Engineer: How does a binder cover exposed methionine, leucine and tyrosine side chains while also accommodating the arginines and glutamates around them? That is the problem at this largely helical site on a type II toxin-antitoxin system VapC family toxin from Fibrobacter sp.

The target sequence is: MATESSQKLKVYAETTFFSYLTGRLTTDRLVTYRQMLTRSWWTNVAPLCEVFVSQHVIAEAKDGDSEQADKRLSSIAGVSELDGFKPEVIELARKLIDGFAVPKTEGADALHIATAAYYGMDVLLTWNCKHMANPFTLPKTKKILEAAGFACPNVTTPERFMEDQENE

The starting minibinder, of 81 residues, is: MANLLGQIFILKFLASVIDELDELAKEAGVDVEEVLESLLEFAEEQFKKNSDGDKVYELVEEKVDEVFEKLKEKRDKRKKQ

Backbone model:
Amino acid sequence: MATESSQKLKVYAETTFFSYLTGRLTTDRLVTYRQMLTRSWWTNVAPLCEVFVSQHVIAEAKDGDSEQADKRLSSIAGVSELDGFKPEVIELARKLIDGFAVPKTEGADALHIATAAYYGMDVLLTWNCKHMANPFTLPKTKKILEAAGFACPNVTTPERFMEDQENE
Amino acid sequence: MANLLGQIFILKFLASVIDELDELAKEAGVDVEEVLESLLEFAEEQFKKNSDGDKVYELVEEKVDEVFEKLKEKRDKRKKQ
């Protein structure tokens, strides 16, 4: 007992994670692969981490078809919630947009990154490779966050997370 | 920590058989989503029991073969009725 000494990774999981987690398995190979992998992460990896969401995740999870929204919200129930409406978070998101790390039309994506960075998350877990886990824009994101005094979280997918954790 | 690369490899294998599984499930009158859920559940159970990823892969592969045979039998029974 009490031999557990290291702190768990702090993981901010944004809305696309929960969309794949709760979606019905389909016959589209890529979608089904991501769905199965997301379920595996939730079952096998999440218990080893501290998982967080914010109001921005919850708000996005309510969108769309009501039955699917209910499933996403149910999976989020009991997950620790960060206050994504702090003025400092909103201002950090604005800096990301003003610095062209995130397109002006993608305010929610900027809010996810800003929330994760502000609260010192180790990981921002996402399937959004276009606007968040994007190697073309991440250096700019990191530069803006560091200039504002925040470390940049590891912005990654569940698949990449699992691949990286096999390394020492 | 679990063998995460082994888990990825097995999930890729399951994804690779989806088209054939879907076709056969339709012919057998079976909901492919239920079959996939069952296979995923089986794979998760084997990861829980076994630390040897190669052994888990063999068990999942055998289970997939078994499922294909059961679906073929059900399809053939439906065609005669």
């Amino acid at each position: 007992m009490a031999t557990e000494s290291s702190q768990k990774l702090k993981v901010y999981a944004e809305t696309t994670f929960f969309s794949y987690l709760t979606g019905r398995l389909t016959t589209d190979r890529l979608v089904t692969y991501r769905q199965m992998l997301t379920r595996s992460w939730w079952t096998n990896v999440a218990p080893l981490c501290e998982v967080f969401v914010s109001q921005h995740v919850i708000a996005e999870a309510k969108d769309g078809d009501s039955e699917q929204a209910d499933k996403r919200l149910s999976s989020i129930a009991g997950v620790s919630e960060l206050d994504g409406f702090k003025p400092e978070v909103i201002e950090l998101a604005r800096k990301l947009i003003d610095g062209f790390a995130v397109p002006k039309t993608e305010g929610a994506d900027a809010l996810h990154i800003a929330t994760a960075a502000y609260y010192g998350m180790d990981v921002l877990l996402t399937w959004n490779c276009k606007h968040m886990a994007n190697p073309f824009t991440l250096p700019k994101t990191k530069k803006i966050l560091e200039a504002a005094g925040f470390a940049c979280p590891n912005v990654t997918t569940p698949e990449r997370f699992m691949e990286d954790q096999e390394n020492e | 920590m679990a063998n995460l690369l082994g888990q990825i490899f097995i999930l890729k294998f399951l994804a690779s058989v989806i088209d054939e599984l879907d076709e056969l499930a339709k012919e057998a009158g079976v909901d492919v989503e239920e079959v996939l859920e069952s296979l995923l559940e089986f794979a998760e159970e084997q990861f829980k029991k076994n630390s040897d990823g190669d052994k888990v892969y063999e068990l999942v592969e055998e289970k997939v073969d078994e499922v294909f045979e059961k679906l073929k039998e059900k399809r053939d029974k439906r065609k005669k009725q």

Analyst: Every structure here, and every gain, loss or tie, is a computational estimate rather than a measurement.

Engineer: Binder Ile8, in helix 1, rests against target Met162. Suppose we change Ile8 to Ala. Would that make a poorer binder?

Analyst: Yes, a far poorer one in the prediction, with no reliable placement on the target. Alanine probably leaves too little hydrocarbon to cover the methionine.

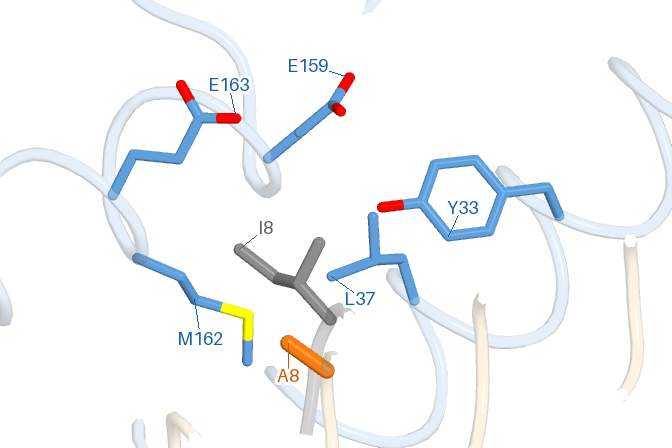
Ile8 to Ala, with the old side chain gray, the new one orange, and target Tyr33, Leu37, Glu159, Met162 and Glu163 blue. Here and below, any dashes link polar atoms that lie close in one sampled model; the description keeps to bonds found in a majority of the models.

Engineer: Binder Met1, in the terminal loop, touches target Leu48. I'm deciding whether to order Met1 to Phe. Does it bind better or worse than the starting design?

Analyst: Neither, predicted binding is about the same. The ring reaches target Val45, Leu48, Phe161 and Gln165, but extra contact at a possibly mobile chain end seems to add little. The starting design remains the current lead.

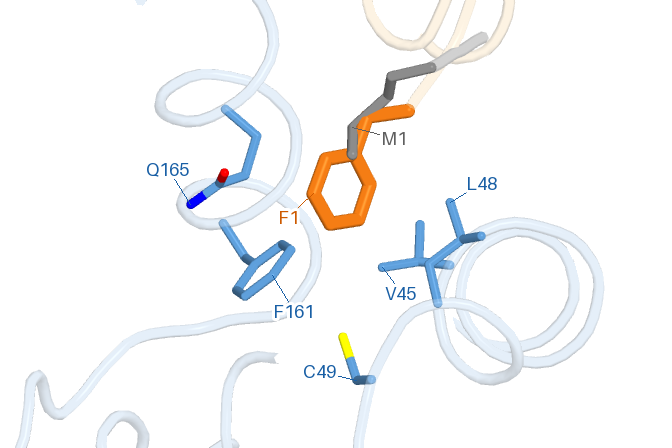
Met1 to Phe, with target Val45, Leu48, Phe161 and Gln165.

Engineer: Binder Ala15 lies against target Tyr33, while Glu37, in binder helix 2, touches target Leu25 and forms a salt bridge with Arg39. How should Ala15 to Lys with Glu37 to Asp rank against the current lead?

Analyst: Far below it, and the predicted complex is uncertain. Lysine may crowd the tyrosine, or the shorter aspartate may fall short of the arginine. This mutant cannot separate the two.

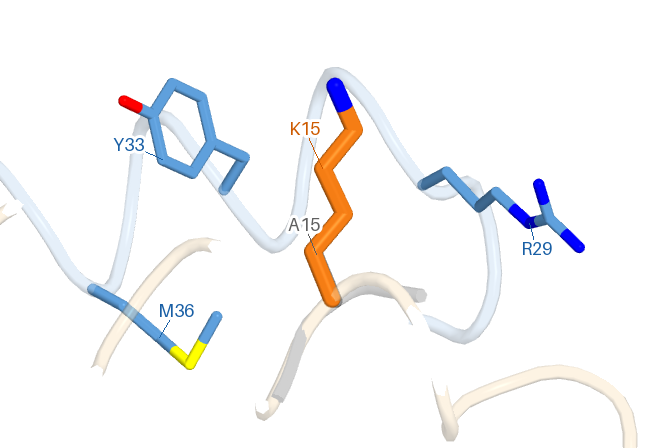
Ala15 to Lys, with target Arg29, Tyr33 and Met36.

Engineer: Binder Asp19, in helix 1, forms a salt bridge with target Arg29. Does Asp19 to Pro lose or gain affinity?

Analyst: It gains a great deal of predicted affinity and becomes the current lead. Pro19 has no stable target contact. Elsewhere, binder Met1 moves from target Leu48 to Asn44, and binder Asn3 and Leu4 pick up target Glu166 and Val45, respectively. Proline restricts the backbone and may alter how the helix sits, but the contacts alone don't explain so large a gain.

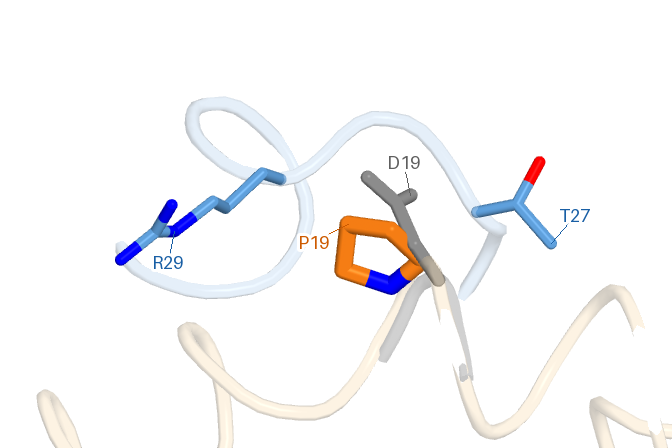
Asp19 to Pro, with target Thr27 and Arg29.

Engineer: In that lead, binder Leu36 and Glu37 both meet target Leu25, and Glu37 pairs with target Arg39. Suppose we change Leu36 to Ile and Glu37 to Arg. Would binding be poorer?

Analyst: Yes, it is predicted to be much poorer, with no dependable bound arrangement. An arginine facing Arg39 plausibly turns attraction into repulsion, though the isoleucine may also contribute.

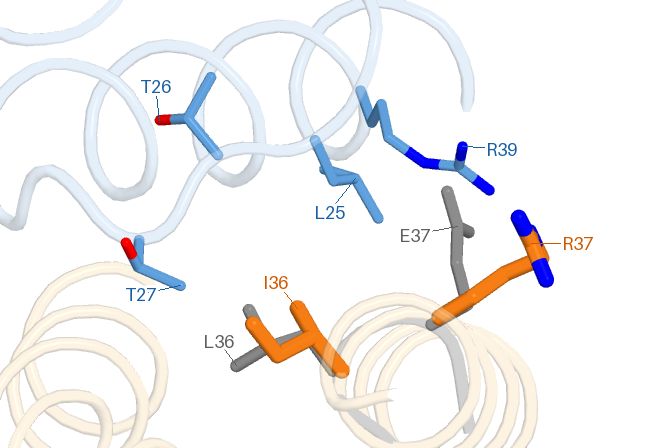
Leu36 to Ile and Glu37 to Arg, with target Leu25, Thr26, Thr27 and Arg39.

Engineer: Binder Leu11, in helix 1, sits among target Tyr33, Met36 and Leu37. I'm considering Leu11 to Phe together with Leu36 to Arg, at the binder's contact with target Leu25. Better or worse?

Analyst: Worse; predicted binding drops sharply, and the binder's position is unresolved. The ring may be too bulky for that hydrophobic patch, or the new charge may sit badly against Leu25.

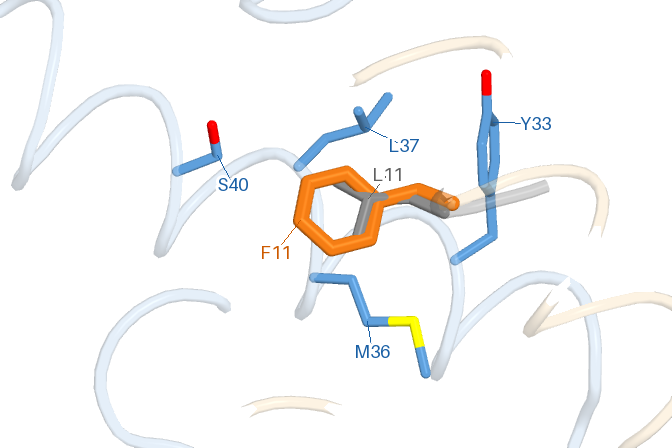
Leu11 to Phe, with target Tyr33, Met36, Leu37 and Ser40.

Engineer: Binder Glu37 contacts target Leu25 and Arg39, while Lys48, further along helix 2, only grazes target Thr43 and Asn44. Where does Glu37 to Gln with Lys48 to Glu rank?

Analyst: Far below the current lead in the prediction. Gln37 keeps Leu25 but loses the salt bridge, and Glu48 has no lasting contact. Binder Met1 and Asn3 lose their contacts, and binder Glu44 loses its hydrogen bond to target Ser40. The missing charge at 37 is a plausible cause, although the charge reversal at 48 could matter too.

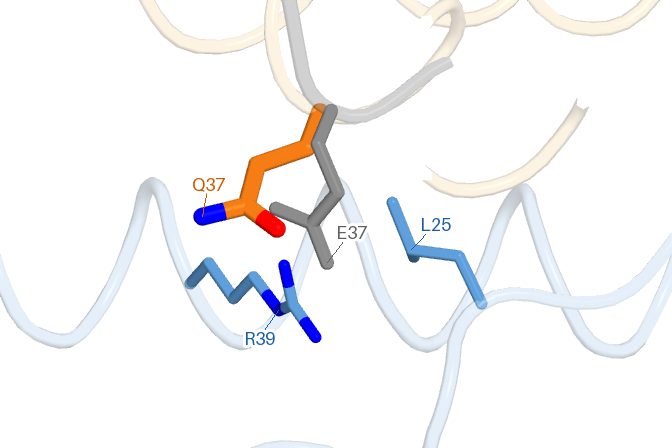
Glu37 to Gln, with target Leu25 and Arg39.

Engineer: Binder Lys12, in helix 1, leans on target Tyr33. Does Lys12 to Ile lose or gain affinity?

Analyst: It loses predicted affinity, although isoleucine still touches Tyr33. Lysine's long, flexible chain may fit the ring better, and its charge may suit the nearby target Glu159.

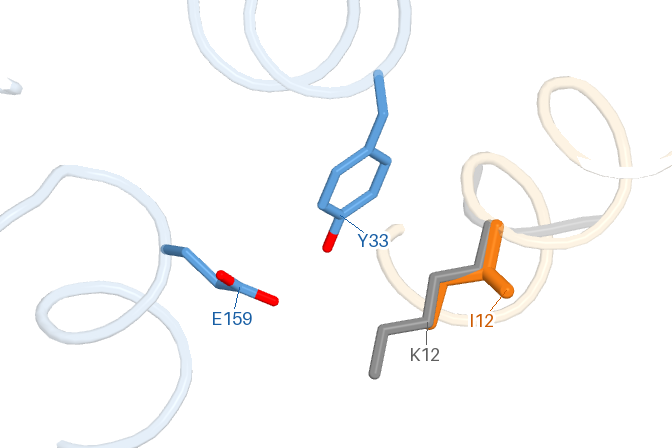
Lys12 to Ile, with target Tyr33 and Glu159.

Engineer: In binder helix 1, Leu5 contacts target Glu163 and Glu166, and Ser16 just brushes target Arg29. Suppose we change Leu5 to Val and Ser16 to Arg. Would that be a poorer binder?

Analyst: Yes, a far poorer one as modelled. Val5 keeps only Glu166, Arg16 lies against Arg29, and binder Leu36 loses target Leu25. Bringing two positive side chains together may be costly, but neither replacement is isolated.

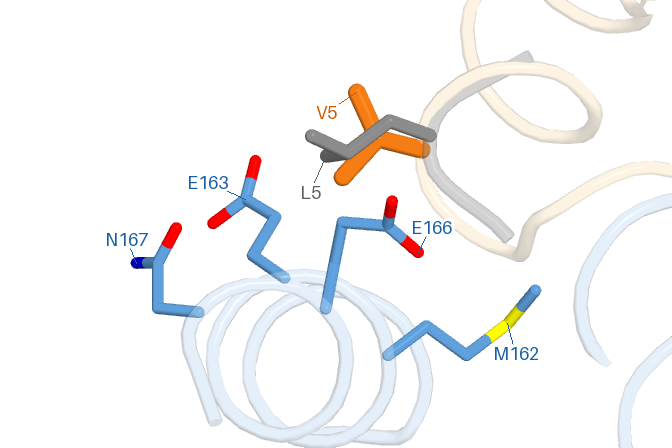
Leu5 to Val, with target Met162, Glu163, Glu166 and Asn167.

Engineer: I'm weighing an order for Leu5 to Lys alone, at that same contact with target Glu163 and Glu166. Does it bind better or worse?

Analyst: Neither, the prediction is about the same, so Leu5 stays. Lysine touches both glutamates, and binder Ile8 adds target Glu163. No salt bridge appears, so lysine's hydrocarbon stem may simply stand in for leucine.

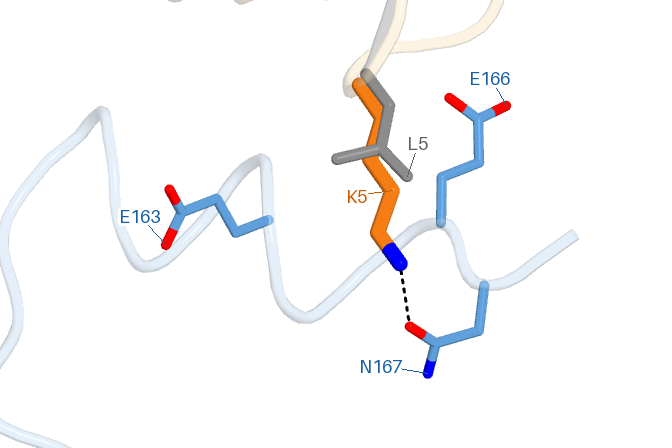
Leu5 to Lys, with target Glu163, Glu166 and Asn167.

Engineer: In the current lead, Ala15 touches target Tyr33 and has a backbone hydrogen bond with target Arg29. Asp22, further along binder helix 1, meets target Thr27. How should Ala15 to Trp with Asp22 to Asn rank?

Analyst: Far below the lead, with no trustworthy predicted complex. Both mutants that enlarge Ala15 fare badly, which suggests tight space there, though each carries a second replacement.

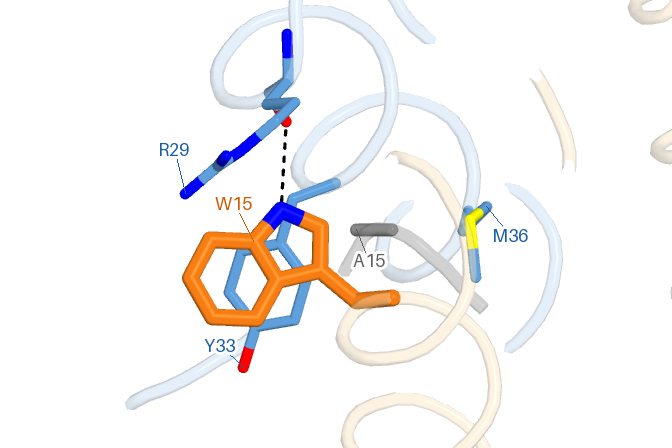
Ala15 to Trp, with target Arg29, Tyr33 and Met36.

Engineer: Back to binder Leu11, among target Tyr33, Met36 and Leu37. Does Leu11 to Met lose or gain affinity?

Analyst: It loses computed affinity despite touching the same residues. Binder Met1 shifts from target Asn44 to Val45, Leu48 and Gln165, while binder Asn3 loses target Glu166 and binder Glu44 loses its hydrogen bond to target Ser40. Leucine's branched shape probably fills this patch better than flexible methionine.

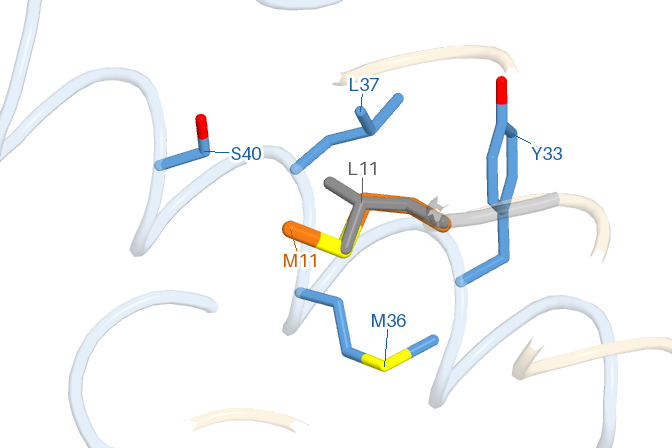
Leu11 to Met, with target Tyr33, Met36, Leu37 and Ser40.

Engineer: Binder Ser16 has only a glancing contact with target Arg29. Suppose we change just Ser16 to Gln. Would binding be poorer?

Analyst: Yes, far poorer by prediction. Gln16 still hardly reaches Arg29, but binder Ala15 loses its backbone hydrogen bond to that arginine, and binder Met1 and Asn3 lose their contacts. Together with the Arg16 mutant, this suggests that a small side chain here helps the helix seat properly.

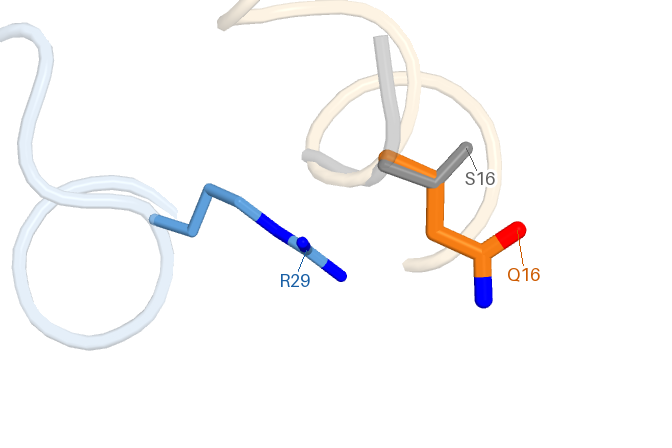
Ser16 to Gln, with target Arg29.

Engineer: Binder Met1 touches target Asn44, and binder Leu36 touches target Leu25. Where does Met1 to Leu with Leu36 to Ile rank?

Analyst: Far below the current lead as computed. Leu1 meets target Leu48 and Ile36 keeps Leu25, but binder Asn3, Leu4 and Ala15 lose their links to target Glu166, Val45 and Arg29, respectively. Isoleucine branches close to the backbone and may suit helix 2 less well, though either replacement could be responsible.

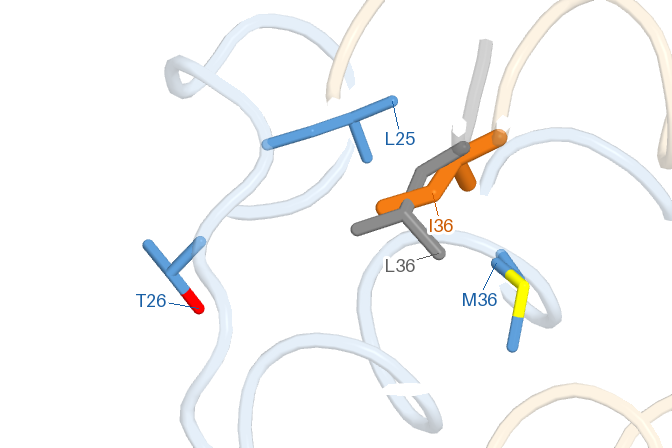
Leu36 to Ile, with target Leu25, Thr26 and Met36.

Engineer: Binder Ile8 rests on target Met162, and Glu44, in binder helix 2, hydrogen-bonds to target Ser40 and Asn44. I'm considering Ile8 to Val with Glu44 to Met. Better or worse?

Analyst: Better; predicted binding improves, and both replacements join Pro19 in the current lead. Val8 touches target Leu37, Met162 and Glu163, while Met44 trades the hydrogen bonds for contact with target Thr43. Binder Leu4 gains target Gln165 but loses its backbone hydrogen bond to Glu166. Binder Leu11 loses target Tyr33, and binder Ala15 its bond to target Arg29. Closer nonpolar packing may outweigh those losses, but neither replacement can take sole credit.

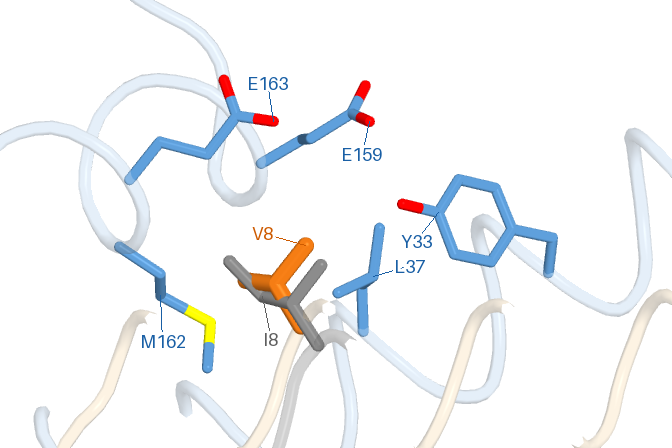
Ile8 to Val, with target Tyr33, Leu37, Glu159, Met162 and Glu163.

Engineer: Binder Leu5 now touches target Glu163, and Glu33, in binder helix 2, forms a salt bridge with target Arg24. Does Leu5 to Pro with Glu33 to Gln lose or gain affinity?

Analyst: Neither gain nor loss is predicted, and the lead is unchanged. Pro5 meets target Glu163 and Gln165, while Gln33 stays against Arg24 without the salt bridge. Proline is often tolerated near a helix's start, and this bridge may be dispensable, unless the two effects cancel.

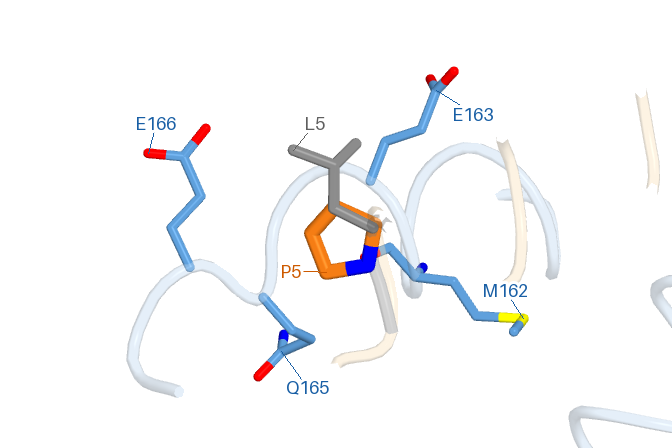
Leu5 to Pro, with target Met162, Glu163, Gln165 and Glu166.

Engineer: Binder Leu4, in helix 1, nestles against target Val45, Met162 and Gln165, and binder Met44 touches target Thr43. Suppose we change Leu4 to Lys and Met44 to Glu. Would that make a poorer binder?

Analyst: Yes, a poorer one in the prediction. Lys4 has no persistent contact, while Glu44 regains its hydrogen bonds to target Ser40 and Asn44. Binder Gln7 and Val8 gain backbone hydrogen bonds with target Glu166, but binder Met1, Leu5 and Leu40 lose target Asn44, Glu163 and Arg39, respectively. The added hydrogen bonds apparently don't repay the packing lost at position 4, position 44 or both.

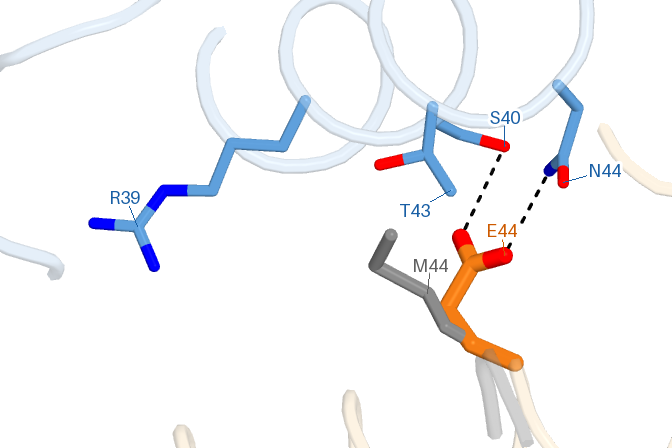
Met44 to Glu, with target Arg39, Ser40, Thr43 and Asn44.

Engineer: Which design is best overall?

Analyst: The one carrying Ile8 to Val, Asp19 to Pro and Glu44 to Met. It ranks far above the start in predicted binding, and its interface is modelled with confidence.

Its sequence is: MANLLGQVFILKFLASVIPELDELAKEAGVDVEEVLESLLEFAMEQFKKNSDGDKVYELVEEKVDEVFEKLKEKRDKRKKQ

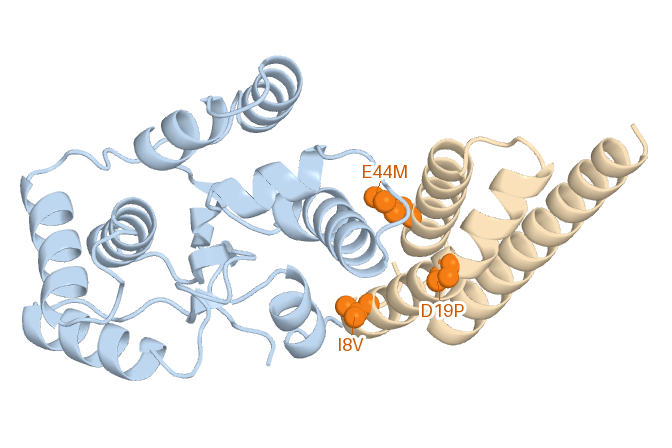
The whole final complex, with the target pale blue, the binder pale orange and the side chains that differ from the start as orange spheres.

Engineer: So what does this target want from a binder?

Analyst: The predictions favor an aliphatic face on helix 1, with Leu4, Val8, Leu11 and Leu14 covering target Val45, Met162, Leu37 and Met36. Position 8 seems to need more than alanine, and position 11 prefers leucine to methionine. Beside target Tyr33 and Arg29, they favor Lys12, small residues at 15 and 16, and proline over aspartate at 19. Binder Gln7 hydrogen-bonds to target Ser40 and Asn44, and binder Ile18 covers target Thr27 and Thr32, though these two and Leu14 are untested.

On helix 2, they favor Leu36 against target Leu25, Glu37 paired with target Arg39, and Met44 against target Thr43, all inferred from paired replacements. Positions 1, 5 and 33 tolerate some variation. The changes to avoid appear to be added bulk at 11, 15 or 16, loss of the glutamate at 37, and charges at the hydrophobic positions 4 and 36.